Target, a retrotransposon gag domain-containing protein from Austropuccinia psidii MF-1: MEFIRGIDMIKEDFQLPDRLVTARFNTLFTGSPHRWYMKLRQAHGHQRWTWWKTQIINKWANDARRFKVETAFESSKFNADKDKALPWFCQQKDRLTALYPDMSELMIHRKIL

Starting minibinder, 67 residues: MSPLSEKAIEEAKELFKKLMRENGMSLKEVQKEIRKFVKEKSSPPMSNEEFGLLILDLNFADFRDNQ

Predicted complex (target, then binder):
Amino acid sequence: MEFIRGIDMIKEDFQLPDRLVTARFNTLFTGSPHRWYMKLRQAHGHQRWTWWKTQIINKWANDARRFKVETAFESSKFNADKDKALPWFCQQKDRLTALYPDMSELMIHRKIL
Amino acid sequence: MSPLSEKAIEEAKELFKKLMRENGMSLKEVQKEIRKFVKEKSSPPMSNEEFGLLILDLNFADFRDNQ
């Protein structure tokens, strides 16, 4: 969020056209973010800063959501004193399905049990 | 076509980071200090647009370093 607000401020303060800002994304992104950028650029062509702002916010929110689900899955241990088996298993399965929609039932069971 | 050397650009990155993180300066205050630094280092002088693009680069480099 602060990153996006910083870009907005700089663009406004120096009256930078959208094309100059978006053209620099190829040089501003590195590693995994750069591959993400290239996929979107190839699929959607040139887009305005407002479009890219939405994509960046969505990716950041999605990555944050995934991290929370991963953490909840890895930290949850079956506790017979507090948990009922079926509800606990279904919650763990729901977490894995949210992270990996195409994971087979066999692999889901292996990861949980 | 950058009016700054690669070394000067790296020095500007470190200065930007220091002013933002260690001194707690606002982005506007940092821009003023970076402009002073660049004025001494660039030949020919940067246009306002070129300077704005430099600040954009420095801001993004700072973001990457604080991931």

The site was a largely helical, hydrophobic surface of the target, including F3, I7, I10, F14, L16, V21 and L28, with the charged D13 and R24 alongside. The binder met it with helices 2 and 3. All structures and outcomes here came from computational prediction, and none was measured experimentally. Replacements always refer to the binder, and each variant was compared with the parent sequence, the best design up to that point.

L27→E, E49→I and N59→D were together predicted to diminish binding sharply. No reliable complex emerged. Binder L27 and N59 had both touched target I10, so placing acids against this nonpolar patch was a plausible cause.

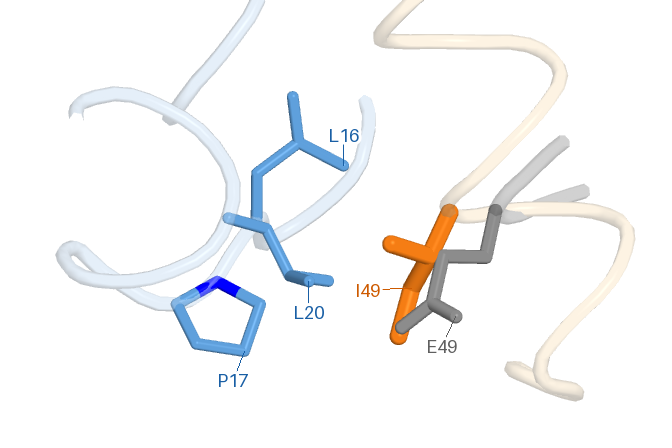
E49→I near target L16, P17 and L20, with the old side chain gray, the new one orange and target residues blue. Throughout, dashed lines are the polar contacts of just the one model drawn; some don't hold up in repeat predictions, and the text doesn't count them.

Q31→D with L56→V gave much lower predicted affinity, and the binder could not be placed with confidence. Binder Q31 had rested on target F14, and L56 on target I7, I10 and V21. Shorter side chains may have fallen short of these partners.

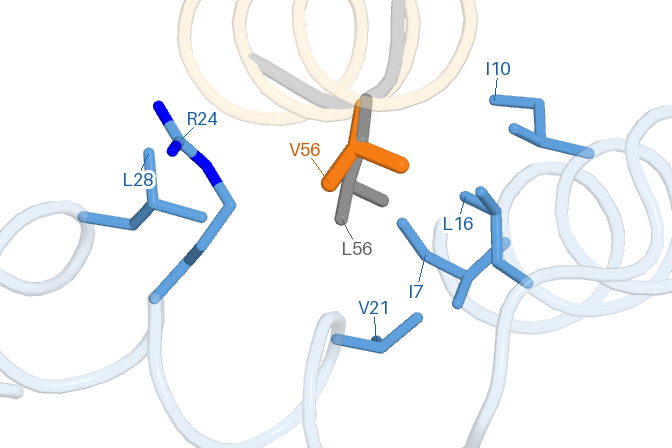
L56→V among target I7, I10, V21 and L28.

N48→V with L56→F was predicted to be neutral. V48 only grazed target F14, while F56 kept target I7 and I10 and exchanged V21 for R24 and L28. Position 56 apparently had room for a larger hydrophobic group.

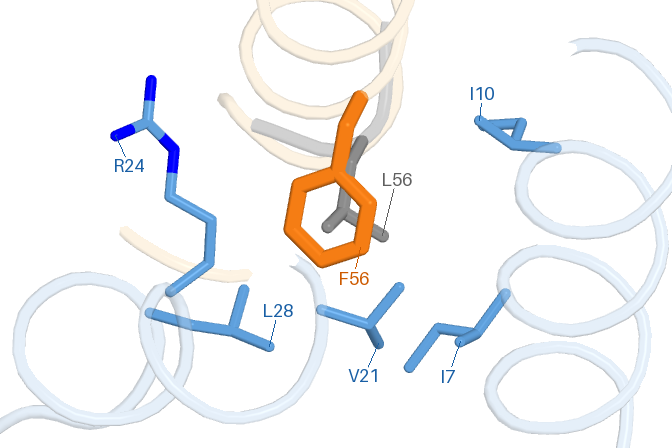
L56→F among target I7, I10, V21, R24 and L28.

The pair N48→D and R64→Q was predicted to be deleterious. Q64 gained hydrogen bonds to target L28 and T30, but D48 largely withdrew from target F14 and binder L56 lost target I10. The lost packing may have outweighed the new bonds.

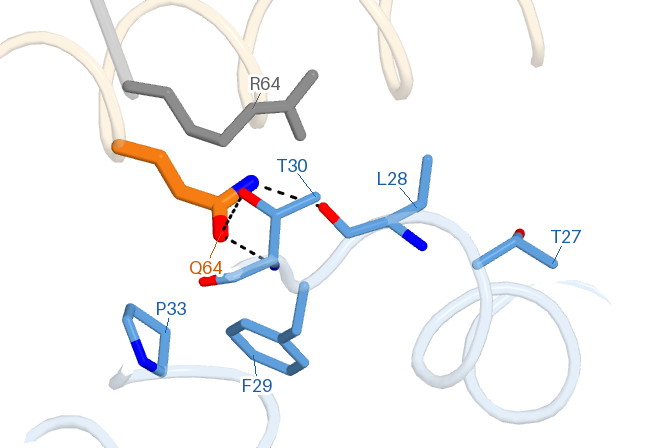
R64→Q beside target L28, F29 and T30.

Predicted affinity fell steeply with I55→V, D57→V and N59→G, which left no dependable pose. The replacements trimmed two side chains that had touched target I10 and removed the acid paired with target R24. Glycine may also have destabilized helix 3.

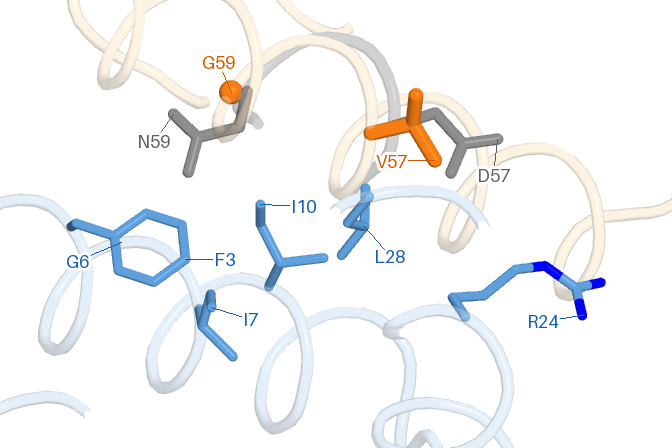
D57→V and N59→G facing target F3, I7, I10 and R24.

R35→E, N48→K and G52→Y were predicted to be strongly deleterious. The complex was too uncertain to interpret. Binder G52 had lain close to target I10, F14 and L16, where a tyrosine ring might not fit.

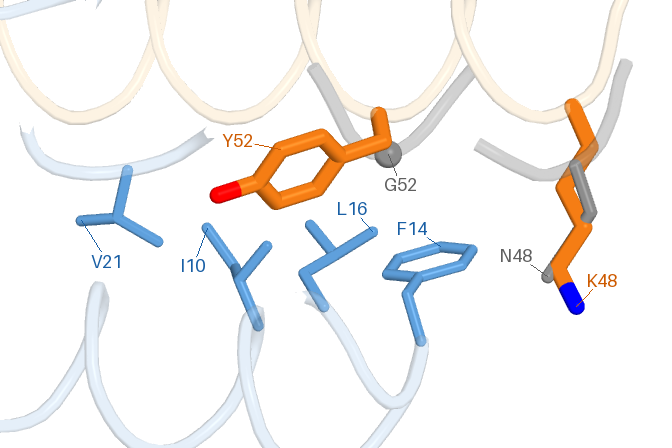
G52→Y and N48→K near target I10, F14 and L16.

K28→R with Q31→M was predicted to boost binding, and this variant became the parent sequence. The partners were unchanged: R28 lay against target M9 and formed a salt bridge with D13, while M31 rested on target F14. Methionine may suit that aromatic ring better than a polar amide, although neither replacement was tested alone.

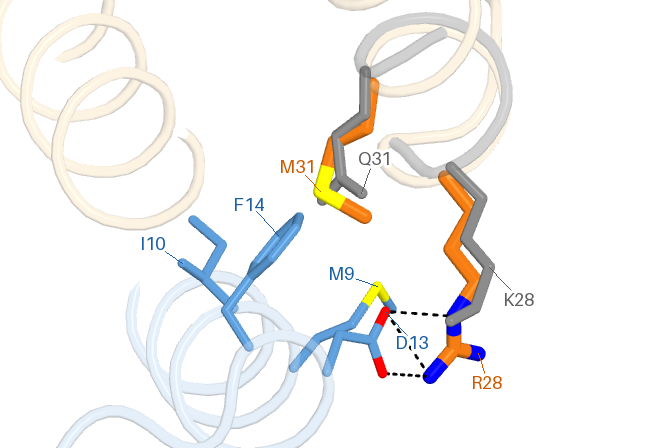
Q31→M and K28→R beside target M9, D13 and F14.

With R35→Y and L53→I, predicted affinity was lower. Y35 found no stable partner, and I53 retained target L20 and R24 but lost L16. The β-branched side chain perhaps covered this patch less well than leucine.

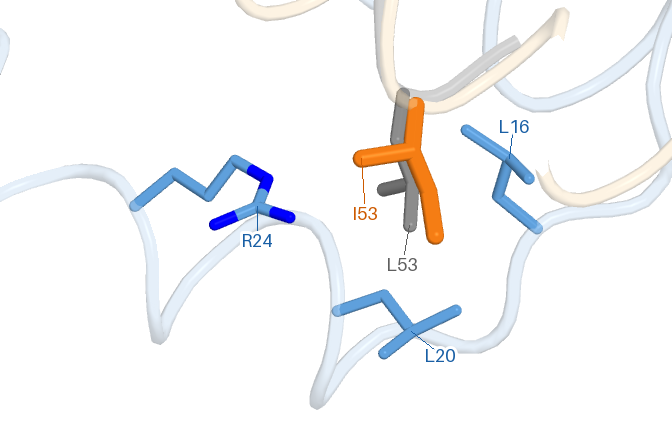
L53→I against target L16, L20 and R24.

D57→E with F60→Y left predicted affinity essentially unchanged. E57 preserved the salt bridge with target R24, and Y60 kept the ring's packing while adding a hydrogen bond to the backbone of target V21. Losses nearby, including binder L56 against target I7, may have offset that bond.

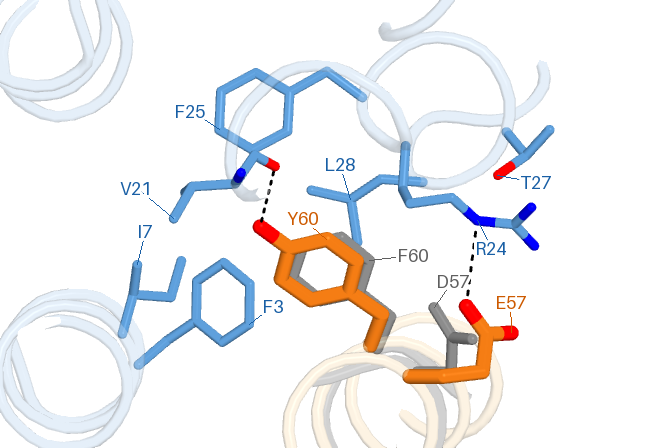
F60→Y and D57→E near target F3, V21, R24 and F25.

Together, E49→Q, F51→N and N59→Y were predicted to be beneficial, and all were carried into the parent sequence. Where N59 had touched only target I10, Y59 spread across target F3, G6, I7 and I10 and hydrogen-bonded to the backbone of E2 and F3. Q49 shifted from target L20 to L16, N51 stayed on target F14, and binder M31 gained target M9, I10 and D13. Tyrosine's combination of ring and hydroxyl offered an explanation, but its contribution was not isolated.

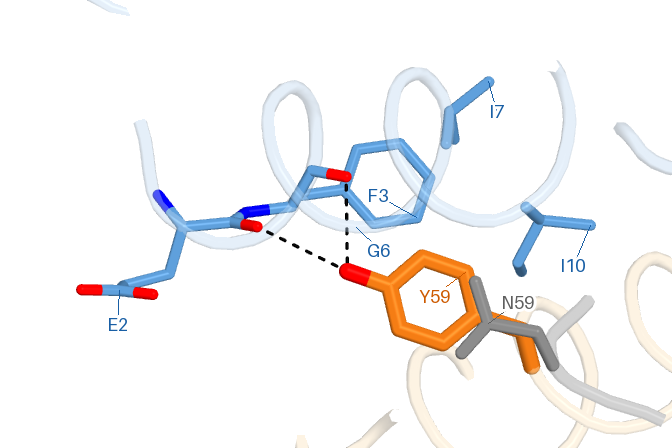
N59→Y against target E2, F3, G6, I7 and I10.

M31→T with G52→W was predicted to diminish binding greatly, and no credible pose remained. Threonine probably could not reproduce methionine's reach from target M9 to F14, and tryptophan again put a large ring where glycine had allowed a close approach.

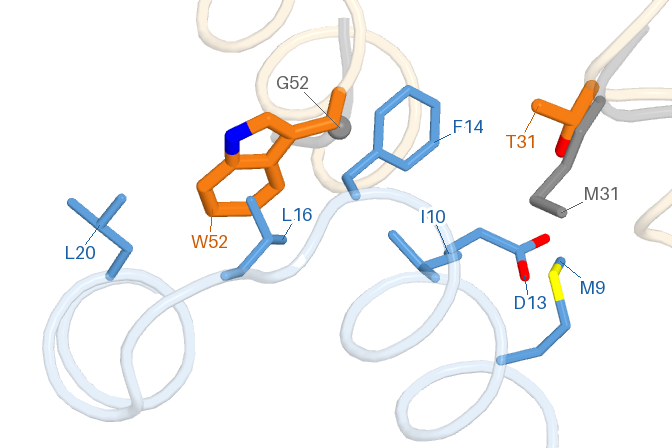
G52→W and M31→T near target M9, I10, F14 and L16.

Predicted affinity was far lower for L53→H, L56→R and F60→P. The model did not settle on a complex. Arginine introduced charge where leucine had met target I7, I10, V21 and L28, while proline removed a well-packed ring and probably disrupted helix 3.

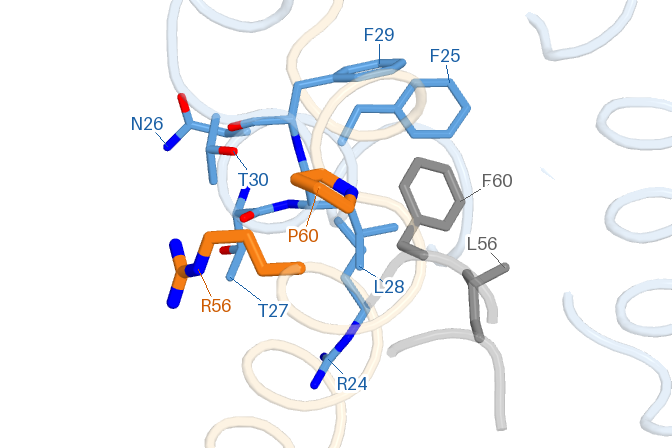
F60→P and L56→R, overlaid on the parent's pose, near target R24, F25, L28 and F29.

L27→A with Y59→A was predicted to be highly deleterious, leaving the binder's position unresolved. Both original side chains had covered target G6 and I10, and two methyl groups presumably left that surface largely bare.

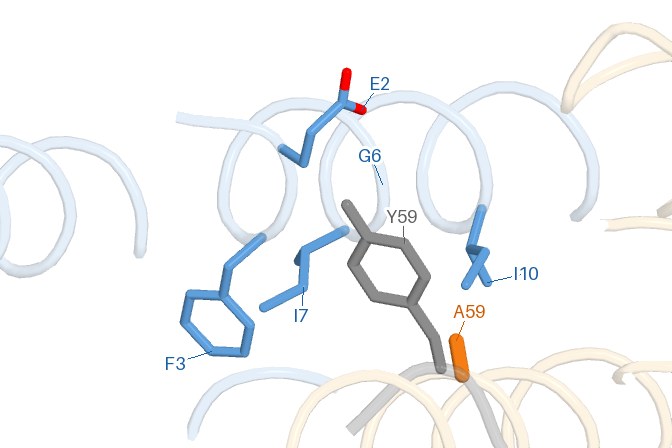
Y59→A opposite target E2, F3, G6, I7 and I10.

R28→H and I55→Y caused a large drop in predicted affinity. H28 lost the salt bridge with target D13 and scarcely reached M9. Y55 still met target I10 and F14, but binder L27 lost target I10 and binder L56 lost target I7 and L28, suggesting that the larger ring displaced neighboring packing.

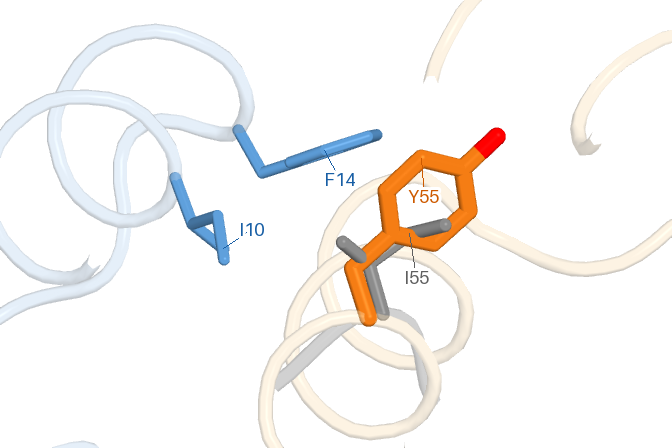
I55→Y against target I10 and F14.

For N48→K with Q49→E, the predicted effect was neutral. K48 remained against target F14 without asparagine's backbone hydrogen bond, and E49 returned from target L16 to L20. This end of helix 3 seemed tolerant of different polar residues.

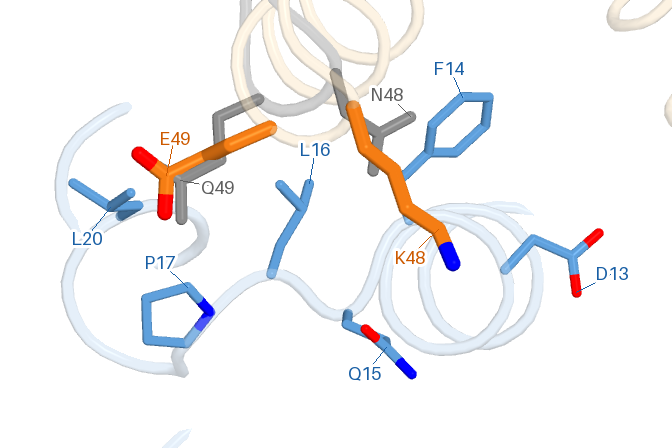
Q49→E and N48→K near target F14, L16 and L20.

M20→F with F63→H made little difference to predicted binding. Binder position 20, in helix 1, had no persistent target contact with either side chain. H63 kept target F3 and traded W60 for L28, so the smaller ring appeared to be an adequate substitute.

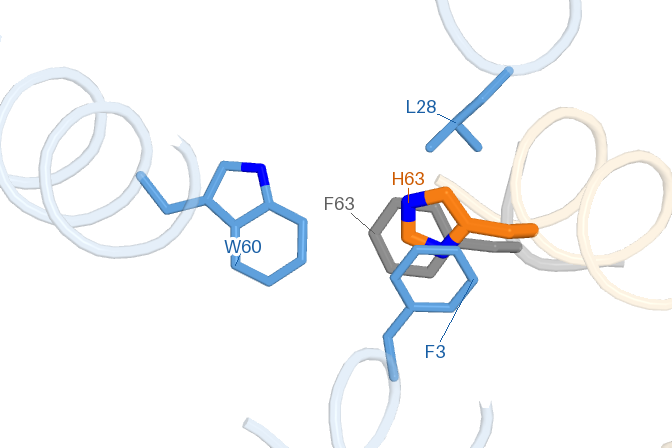
F63→H near target F3, L28 and W60.

F63→W with R64→E gave higher predicted affinity, and both replacements were retained. W63 kept target F3 and W60 and extended to F29 and P33. E64 gave up a hydrogen bond to the backbone of target L28 but lay against F29 and bonded to both the backbone and side chain of T30. Binder Q49 and Q67 also gained hydrogen bonds, to target Q15 and W60 respectively. Broader aromatic packing and the new bonds could each have contributed.

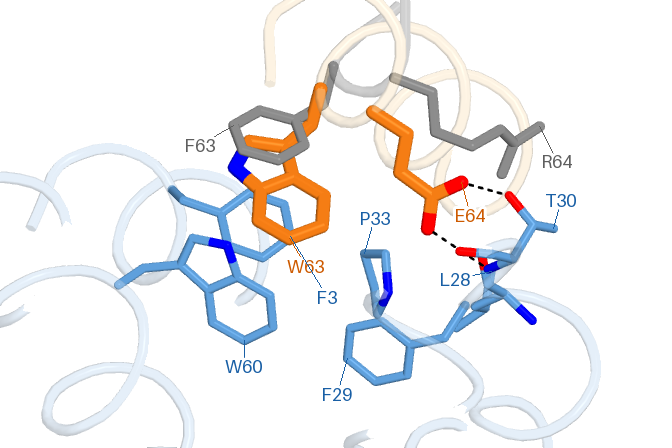
R64→E and F63→W beside target F3, F29, T30, P33 and W60.

That variant was the best overall, with a confidently modelled interface and much higher predicted affinity than the start. It carried K28→R, Q31→M, E49→Q, F51→N, N59→Y, F63→W and R64→E.

Final sequence: MSPLSEKAIEEAKELFKKLMRENGMSLREVMKEIRKFVKEKSSPPMSNQENGLLILDLYFADWEDNQ

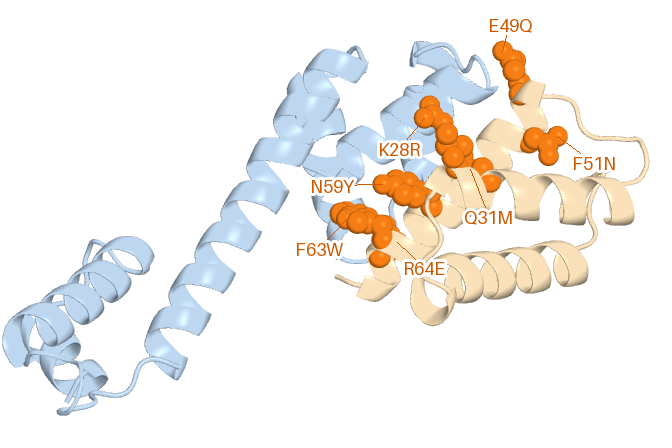
The final complex, with the target pale blue, the binder pale orange and side chains that differ from the start as orange spheres.

Because replacements came in groups, the preferences of individual positions remained inferences. The predictions favored a continuous hydrophobic face: binder L27, M31 and I55 over target M9, I10 and F14, L53 against target L16, and leucine or phenylalanine at binder 56 against target I7 and I10. Around target F3, they favored aromatic side chains, with tyrosine at binder 59, phenylalanine or tyrosine at 60 and tryptophan at 63. Polar partners completed the interface: a basic residue at binder 28 for target D13, an acid at 57 for target R24, and glutamate at 64 for target T30. Binder 48 and 49 allowed some polar variation. The predictions disfavored variants that shortened the main hydrophobic side chains, put charge among them, removed either salt bridge, placed large rings at binder 52 or 55, or introduced proline or an extra glycine into helix 3.